# Fitting a minibinder to the helices of a Dabb protein

The starting design is a 63-residue minibinder whose three helices and connecting loops lie against a mostly helical face of its target, a Dabb family protein from Myxococcia.

Target sequence: MIERVVLIKLKPEFATDEQRAAIAETTAATLPQAEGVRALRIGTPADARTRRDWDLCLQVVLDDVDAVERYRVDRVHRAYADEFLKPLMAKIHVFNFERFEAVAVS

Starting binder: MARDYPYTAEAEAEVEAVAREFLRRNGRRLRGLDPERLRRFVRAPRRYLPRERFRRFQRALLS

Co-folded model of the target and the binder:
Amino acid sequence: MIERVVLIKLKPEFATDEQRAAIAETTAATLPQAEGVRALRIGTPADARTRRDWDLCLQVVLDDVDAVERYRVDRVHRAYADEFLKPLMAKIHVFNFERFEAVAVS
Amino acid sequence: MARDYPYTAEAEAEVEAVAREFLRRNGRRLRGLDPERLRRFVRAPRRYLPRERFRRFQRALLS
């Protein structure tokens, strides 16, 4: 199991509570339609320190690194990334982690 | 190469109606974002997806 973590800083003109919520809603409607998405969690900043550096956190669960590649090139994901997200973002960091505790925990 | 997606006047009107409704709901809340970019987002998967996947995508955007 892969946990794909995406941290997004929005351009200042989009970084309000209302706009973060609107972006999160569209993200929640969109990304589960992409190939291979097993689960999606979306976070917004819980405190001022986090909000200084980041506006959104996406946690996408995928089966394996091959599933990550199928997700990355999927046309729903591409439309989201290229047409919706890229114009809104100032900064993005993407990480793919192996789910350690999902393998070891009963 | 091109996927079978009907280009009837009815199908086109249906796709455009979803794009208009998405813009109506989100254009006010995302005031700085270019409405034409939102429209492209809603329509962008059309030429690449099977009909059923594309319609499911559009319905999800309005749910």

In the middle of the interface, binder F41 nestles among target T26, T30, A79, Y80, E83 and F84. Binder R37 and R40 form salt bridges with target E83, while the loops place L30 near target I23 and L49 near target V76.

All structures here are computed, as is every verdict on whether a change strengthens, weakens or maintains binding; nothing is measured. Each mutant is made from the best design so far, the working design, and compared with it. Changes always refer to binder residues.

## The central helix and its neighbours

Q: What do R40T, F41W and L49D do together? R40 pairs with target E83, F41 fills the central site, and L49 rests on target R75 and V76.

A: The combination is predicted to be strongly deleterious, and the binder has no reliable placement. Losing a salt bridge or putting a charge against valine could be responsible, but no single change can be blamed.

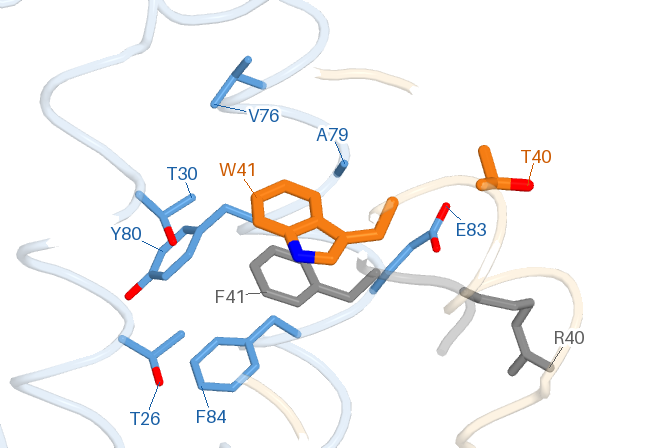
F41W and R40T near target T26, Y80, E83 and F84, with old side chains gray, new ones orange and target residues blue. Only one of the repeated predictions is pictured each time, with dashes for its possible hydrogen bonds; a bond that most other predictions lack is treated as absent in the text.

Q: How about R40K, F41I and A60F? These alter the same salt bridge and central ring, plus an alanine touching target Q33.

A: This mutant is also predicted to be strongly deleterious, with no dependable pose. Isoleucine may fill the central site poorly, or phenylalanine may crowd the space alanine occupied.

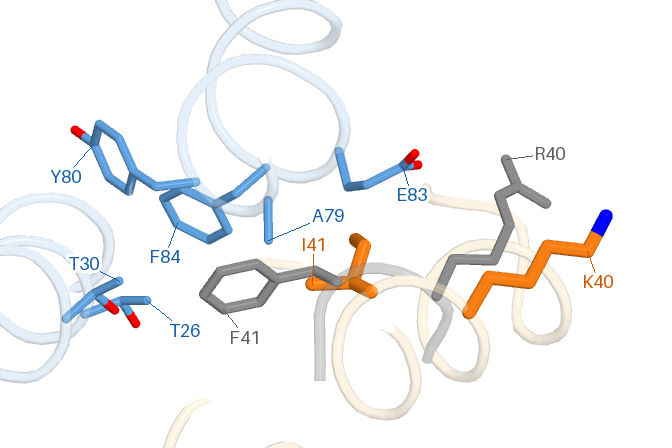
F41I and R40K, overlaid on the working design's pose, near target Y80, E83 and F84.

Q: What happens with L61T alone? This third-helix leucine only grazes target A29 and T30.

A: The change is predicted to be deleterious, and the placement becomes uncertain. Such light contacts hardly explain it; perhaps the polar, beta-branched threonine supports the binder's helix less well.

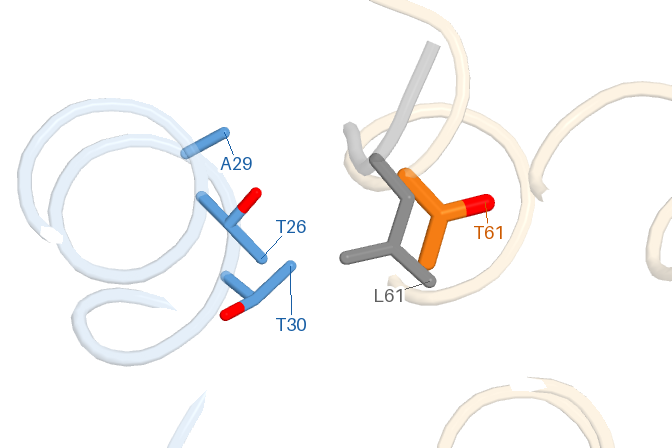
L61T beside target T26, A29 and T30.

Q: L38 leans on target F84, and Y48 on target R75. What follows from L38K and Y48R?

A: The pair is predicted to be highly deleterious. No trustworthy pose emerges, but lysine plausibly suits a hydrophobic contact poorly, and arginine may repel target R75.

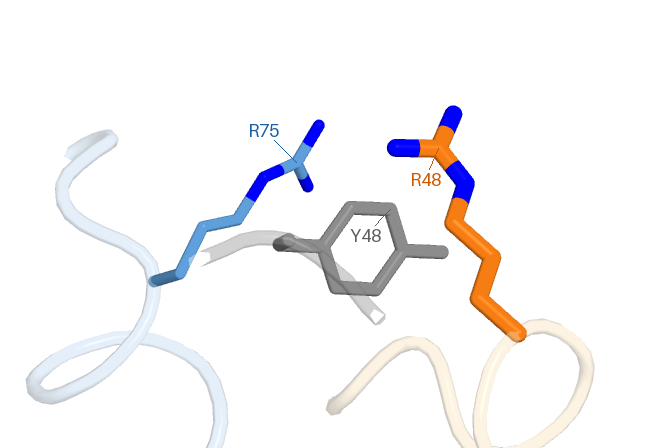
Y48R, overlaid on the working design's pose, beside target R75.

## The first loop and the flanks of the central helix

Q: What about L30M with R37Y? L30 touches target Q19, A22, I23 and F84. R37 pairs with target E83, lies against P87 and hydrogen-bonds to the backbone of D82.

A: These changes are predicted to be deleterious, leaving the docking unclear. Tyrosine cannot reproduce arginine's salt bridge, a likely cost, although methionine may contribute.

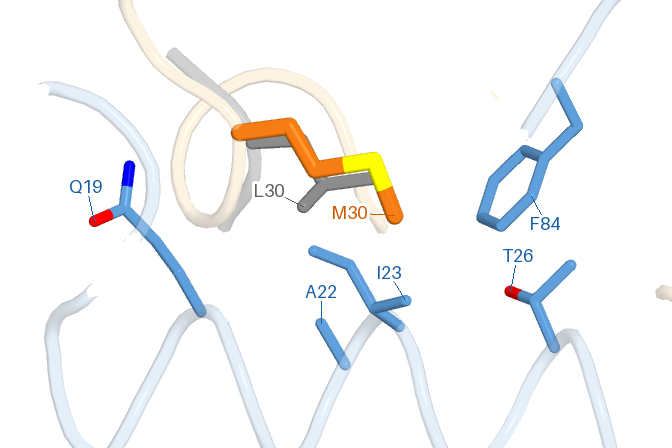
L30M among target Q19, A22, I23, T26 and F84.

Q: R31 brushes target Q19, while Y48 lies along target R75. How does a mutant with R31N and Y48Q fare?

A: It is predicted to be strongly deleterious, without a settled pose. Tyrosine's flat ring may give target R75 a surface that glutamine cannot, though R31N is not ruled out.

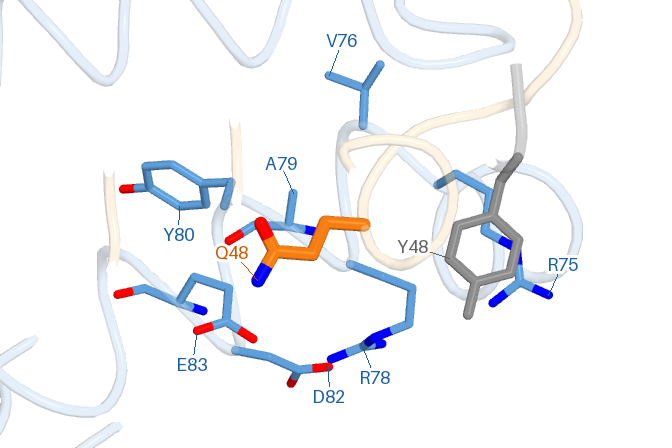
Y48Q, overlaid on the working design's pose, near target R75, V76 and A79.

Q: What comes of N26E, L30Y and L38R? Binder N26 skims target T26, L30 sits by target A22 and I23, and both leucines meet target F84.

A: The set is predicted to be very deleterious, and its contacts cannot be assigned reliably. A bulkier ring and new charges may all be awkward on this largely nonpolar patch.

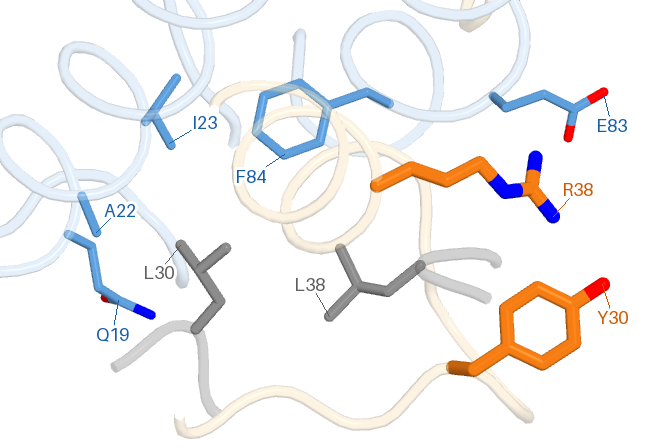
L30Y and L38R, overlaid on the working design's pose, near target A22, I23 and F84.

Q: And R29D, R37K and L38I? R29 touches target A22 and pairs with E25, R37 engages target D82, E83 and P87, and L38 meets target F84.

A: Together they are predicted to be strongly deleterious, with no convincing pose. Aspartate may repel target E25, and even the conservative swaps could disturb hydrogen bonding or packing.

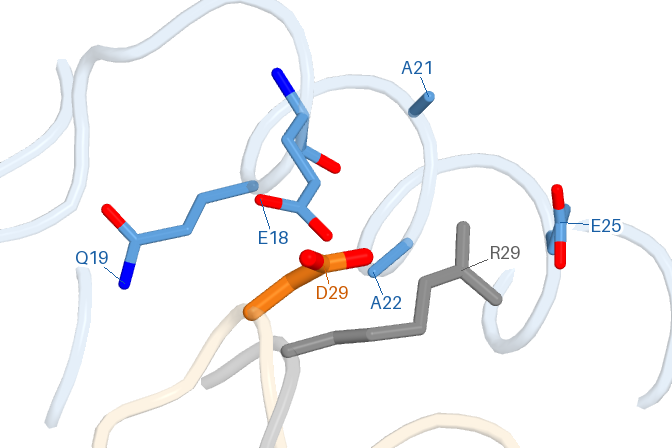
R29D, overlaid on the working design's pose, near target E18, A22 and E25.

## Position 45 and the outer surface

Q: P45, in the central helix, rests on target A79. What does P45M do?

A: It is predicted to be beneficial and joins the working design. M45 reaches target T30 and V76, suggesting that the longer, flexible side chain finds useful packing. Elsewhere, binder D4 pairs with target R75, R29 meets target E18, and L49 meets target Q33. Binder L33 leaves target F14 and L88, and L38 loses its packing against target F84.

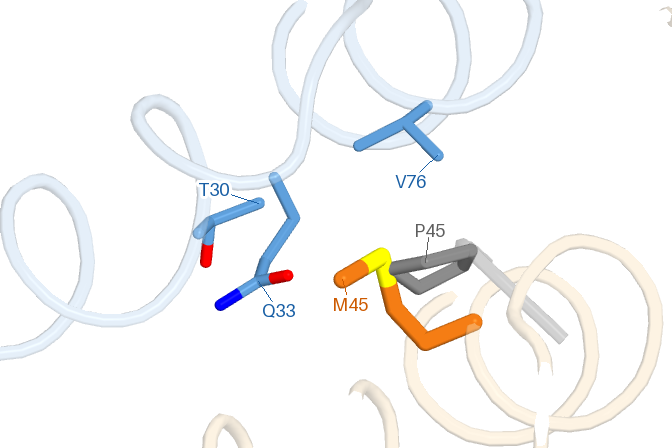
P45M near target T30, Q33 and V76, with the old binder overlaid on the new pose.

Q: Neither P6 nor R55 keeps a steady contact with the target. What is the effect of P6E and R55E?

A: The pair is predicted to be beneficial and is carried forward. Neither glutamate makes a lasting contact, so the effect is probably indirect, perhaps through tempering the binder's positive charge. Binder R31 gains a backbone hydrogen bond with target Q19, L33 meets target F84, and R40 adds packing against target E83. The salt bridge from binder D4 disappears.

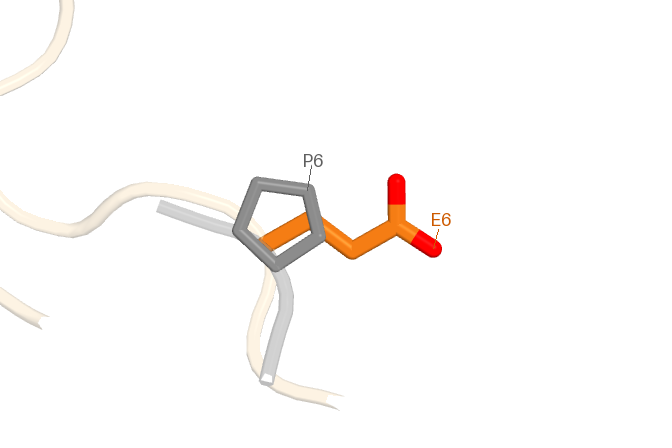
P6E, with no target residue close enough to draw.

## The central site and the second loop

Q: What do R40Q, F41L and Y48K bring? R40 pairs with target E83, F41 touches target T26, T30, A79, Y80 and F84, and Y48 lies on target R75.

A: This mutant is predicted to be strongly deleterious. Q40 scarcely reaches target E83, L41 retains only target F84, and K48 sets its positive charge against target R75. Binder L30 also loses target Q19, I23 and F84. An underfilled centre and poorer electrostatics probably both matter.

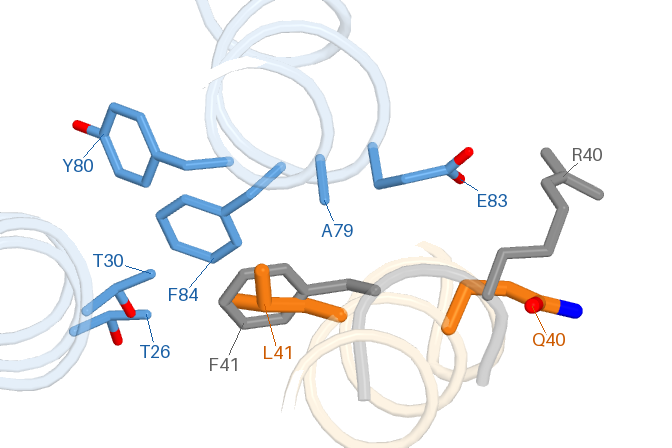
F41L and R40Q near target T26, Y80, E83 and F84.

Q: M45 contacts target T30 and V76. What if M45P restores the proline?

A: The reversal is predicted to be deleterious, so methionine stays. P45 returns to target A79, and binder F22, L38 and F41 gain contacts. However, L49 loses target Q33 and V76, and L30 loses target Q19. In this background, methionine seems to seat the loops better.

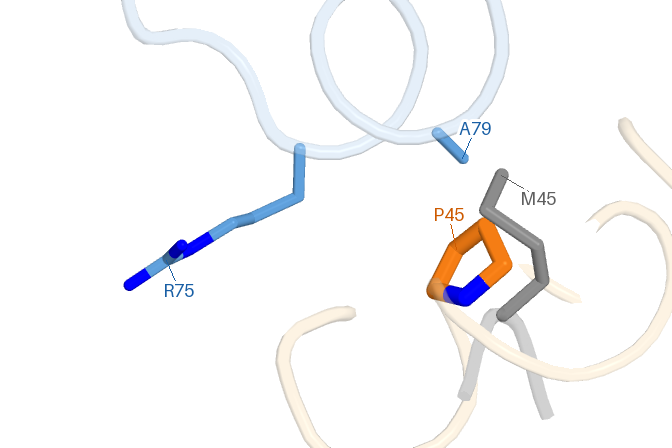
M45P near target R75 and A79, with the old binder overlaid on the new pose.

Q: L49 sits against target Q33 and V76, and A60 against target A29. How do L49D and A60Y turn out?

A: They are predicted to be highly deleterious, and no reliable arrangement results. Burying aspartate against valine is probably costly, and tyrosine may be too large for alanine's place.

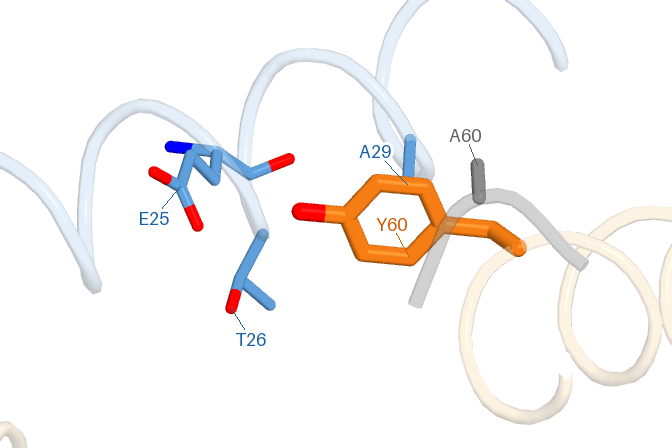
A60Y beside target E25, T26 and A29.

Q: What about L30K and F41R? L30 covers target Q19, A22, I23 and F84, and F41 occupies the adjoining site around target Y80.

A: The pair is predicted to be strongly deleterious, with the pose left uncertain. A likely reason is the cost of removing water from charged groups at hydrophobic contacts.

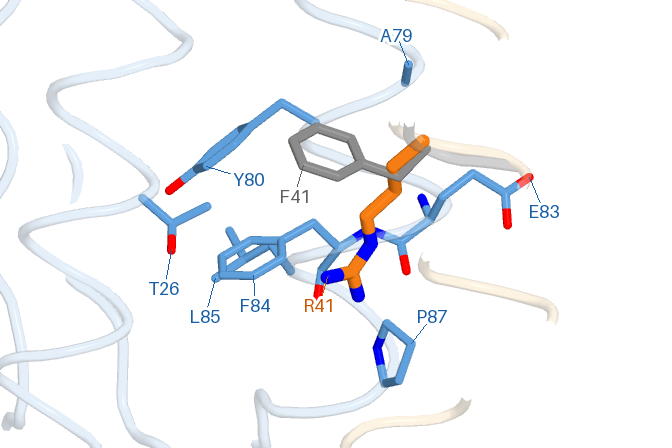
F41R, overlaid on the working design's pose, near target Y80, E83 and F84.

## The first helix and its partners across the interface

Q: What happens with R29V, F41W and M45P? R29 touches target E18 and A22 and pairs with E25, F41 holds the centre, and M45 meets target T30 and V76.

A: The combination is predicted to be beneficial and becomes the working design. V29 lies against target E18 and Q19, with a backbone hydrogen bond to the latter. W41 contacts target T26, Y80 and F84, and P45 now touches target V76. Binder F22 gains target T26 and F84, while R31 loses its hydrogen bond and L33 leaves target F84.

F41W appeared earlier in a losing mutant, and M45P lost alone. Their value apparently depends on their neighbours, and no one change can claim this gain.

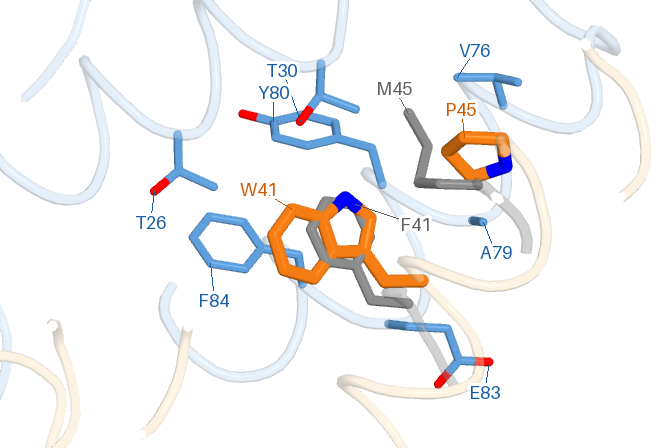
F41W and M45P among target T26, T30, V76, Y80 and F84.

Q: F22 now rests on target T26 and F84, L38 just brushes target F84, and L49 meets target Q33 and V76. What do F22L, L38E and L49F do?

A: They are predicted to be strongly deleterious, yielding no dependable pose. Resizing the hydrophobic contacts may spoil the fit, and glutamate could disrupt the binder's own packing.

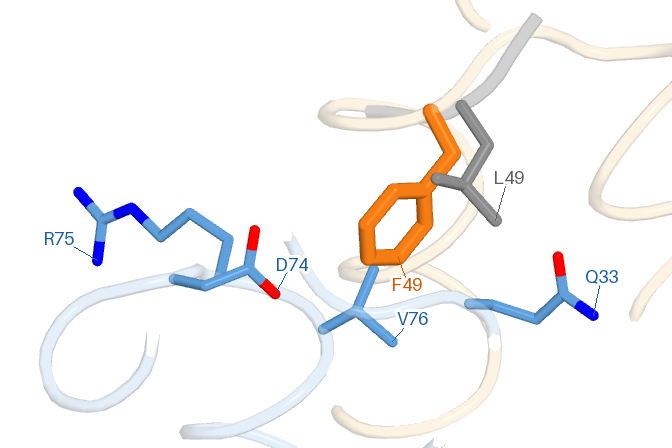
L49F, overlaid on the working design's pose, near target Q33, D74, R75 and V76.

Q: How do V29I, R40K and R53K fare? V29 touches target E18 and Q19, R40 pairs with target E83, and R53 packs and hydrogen-bonds with target Q33.

A: This mutant is predicted to be beneficial, and its changes are kept. I29 preserves valine's contacts, K40 touches target E83 without the salt bridge, and K53 only grazes target Q33. Binder L30 loses target A22. These contacts do not explain the improvement.

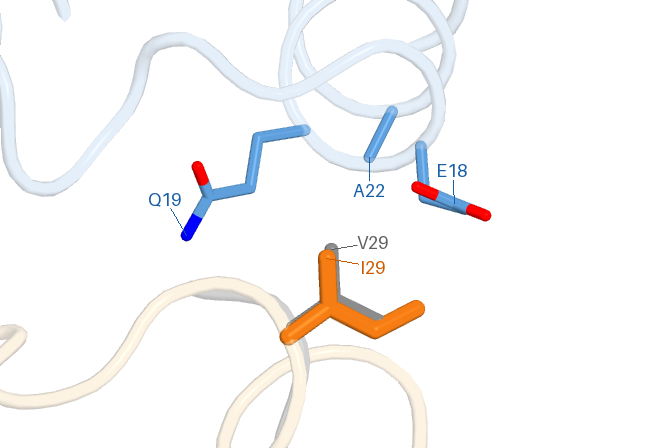
V29I beside target E18, Q19 and A22.

## The whole interface

That mutant is the best design overall, predicted to be far better than the start. It carries P6E, R29I, R40K, F41W, R53K and R55E, with proline restored at position 45.

Final binder: MARDYEYTAEAEAEVEAVAREFLRRNGRILRGLDPERLRKWVRAPRRYLPREKFERFQRALLS

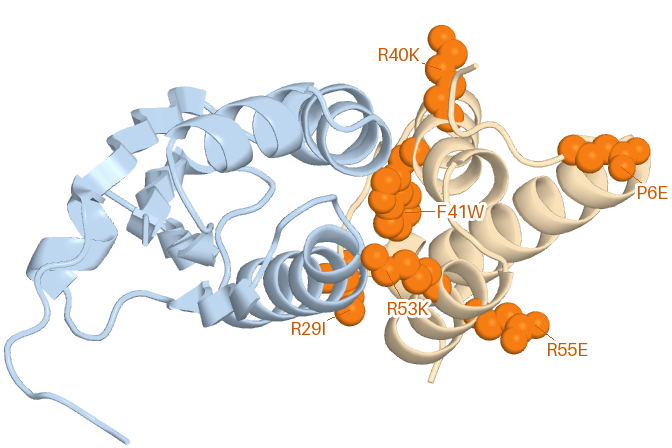
The final complex, with the target pale blue, the binder pale orange and side chains that differ from the start as orange spheres.

The predictions favor a large aromatic at binder position 41, where tryptophan lies against target T26, Y80 and F84 and, in the final model, hydrogen-bonds to target T30. Around it they favor hydrophobic side chains: F22 on target T26 and F84, I29 and L30 around target Q19, L49 on target Q33 and V76, and L61 on target T26 and A29. Position 45 can reach target V76 with methionine or proline, depending on its neighbours.

At the edges, the favored designs keep R37 for target D82 and E83, Y48 against target R75, and a small A60 beside target A29. The predictions argue against charges at binder positions 30, 38, 41 and 49, a smaller side chain at 41, a positive charge at 48 and bulky rings at 60. Most of those warnings come from combined changes, so each is an inference about its position.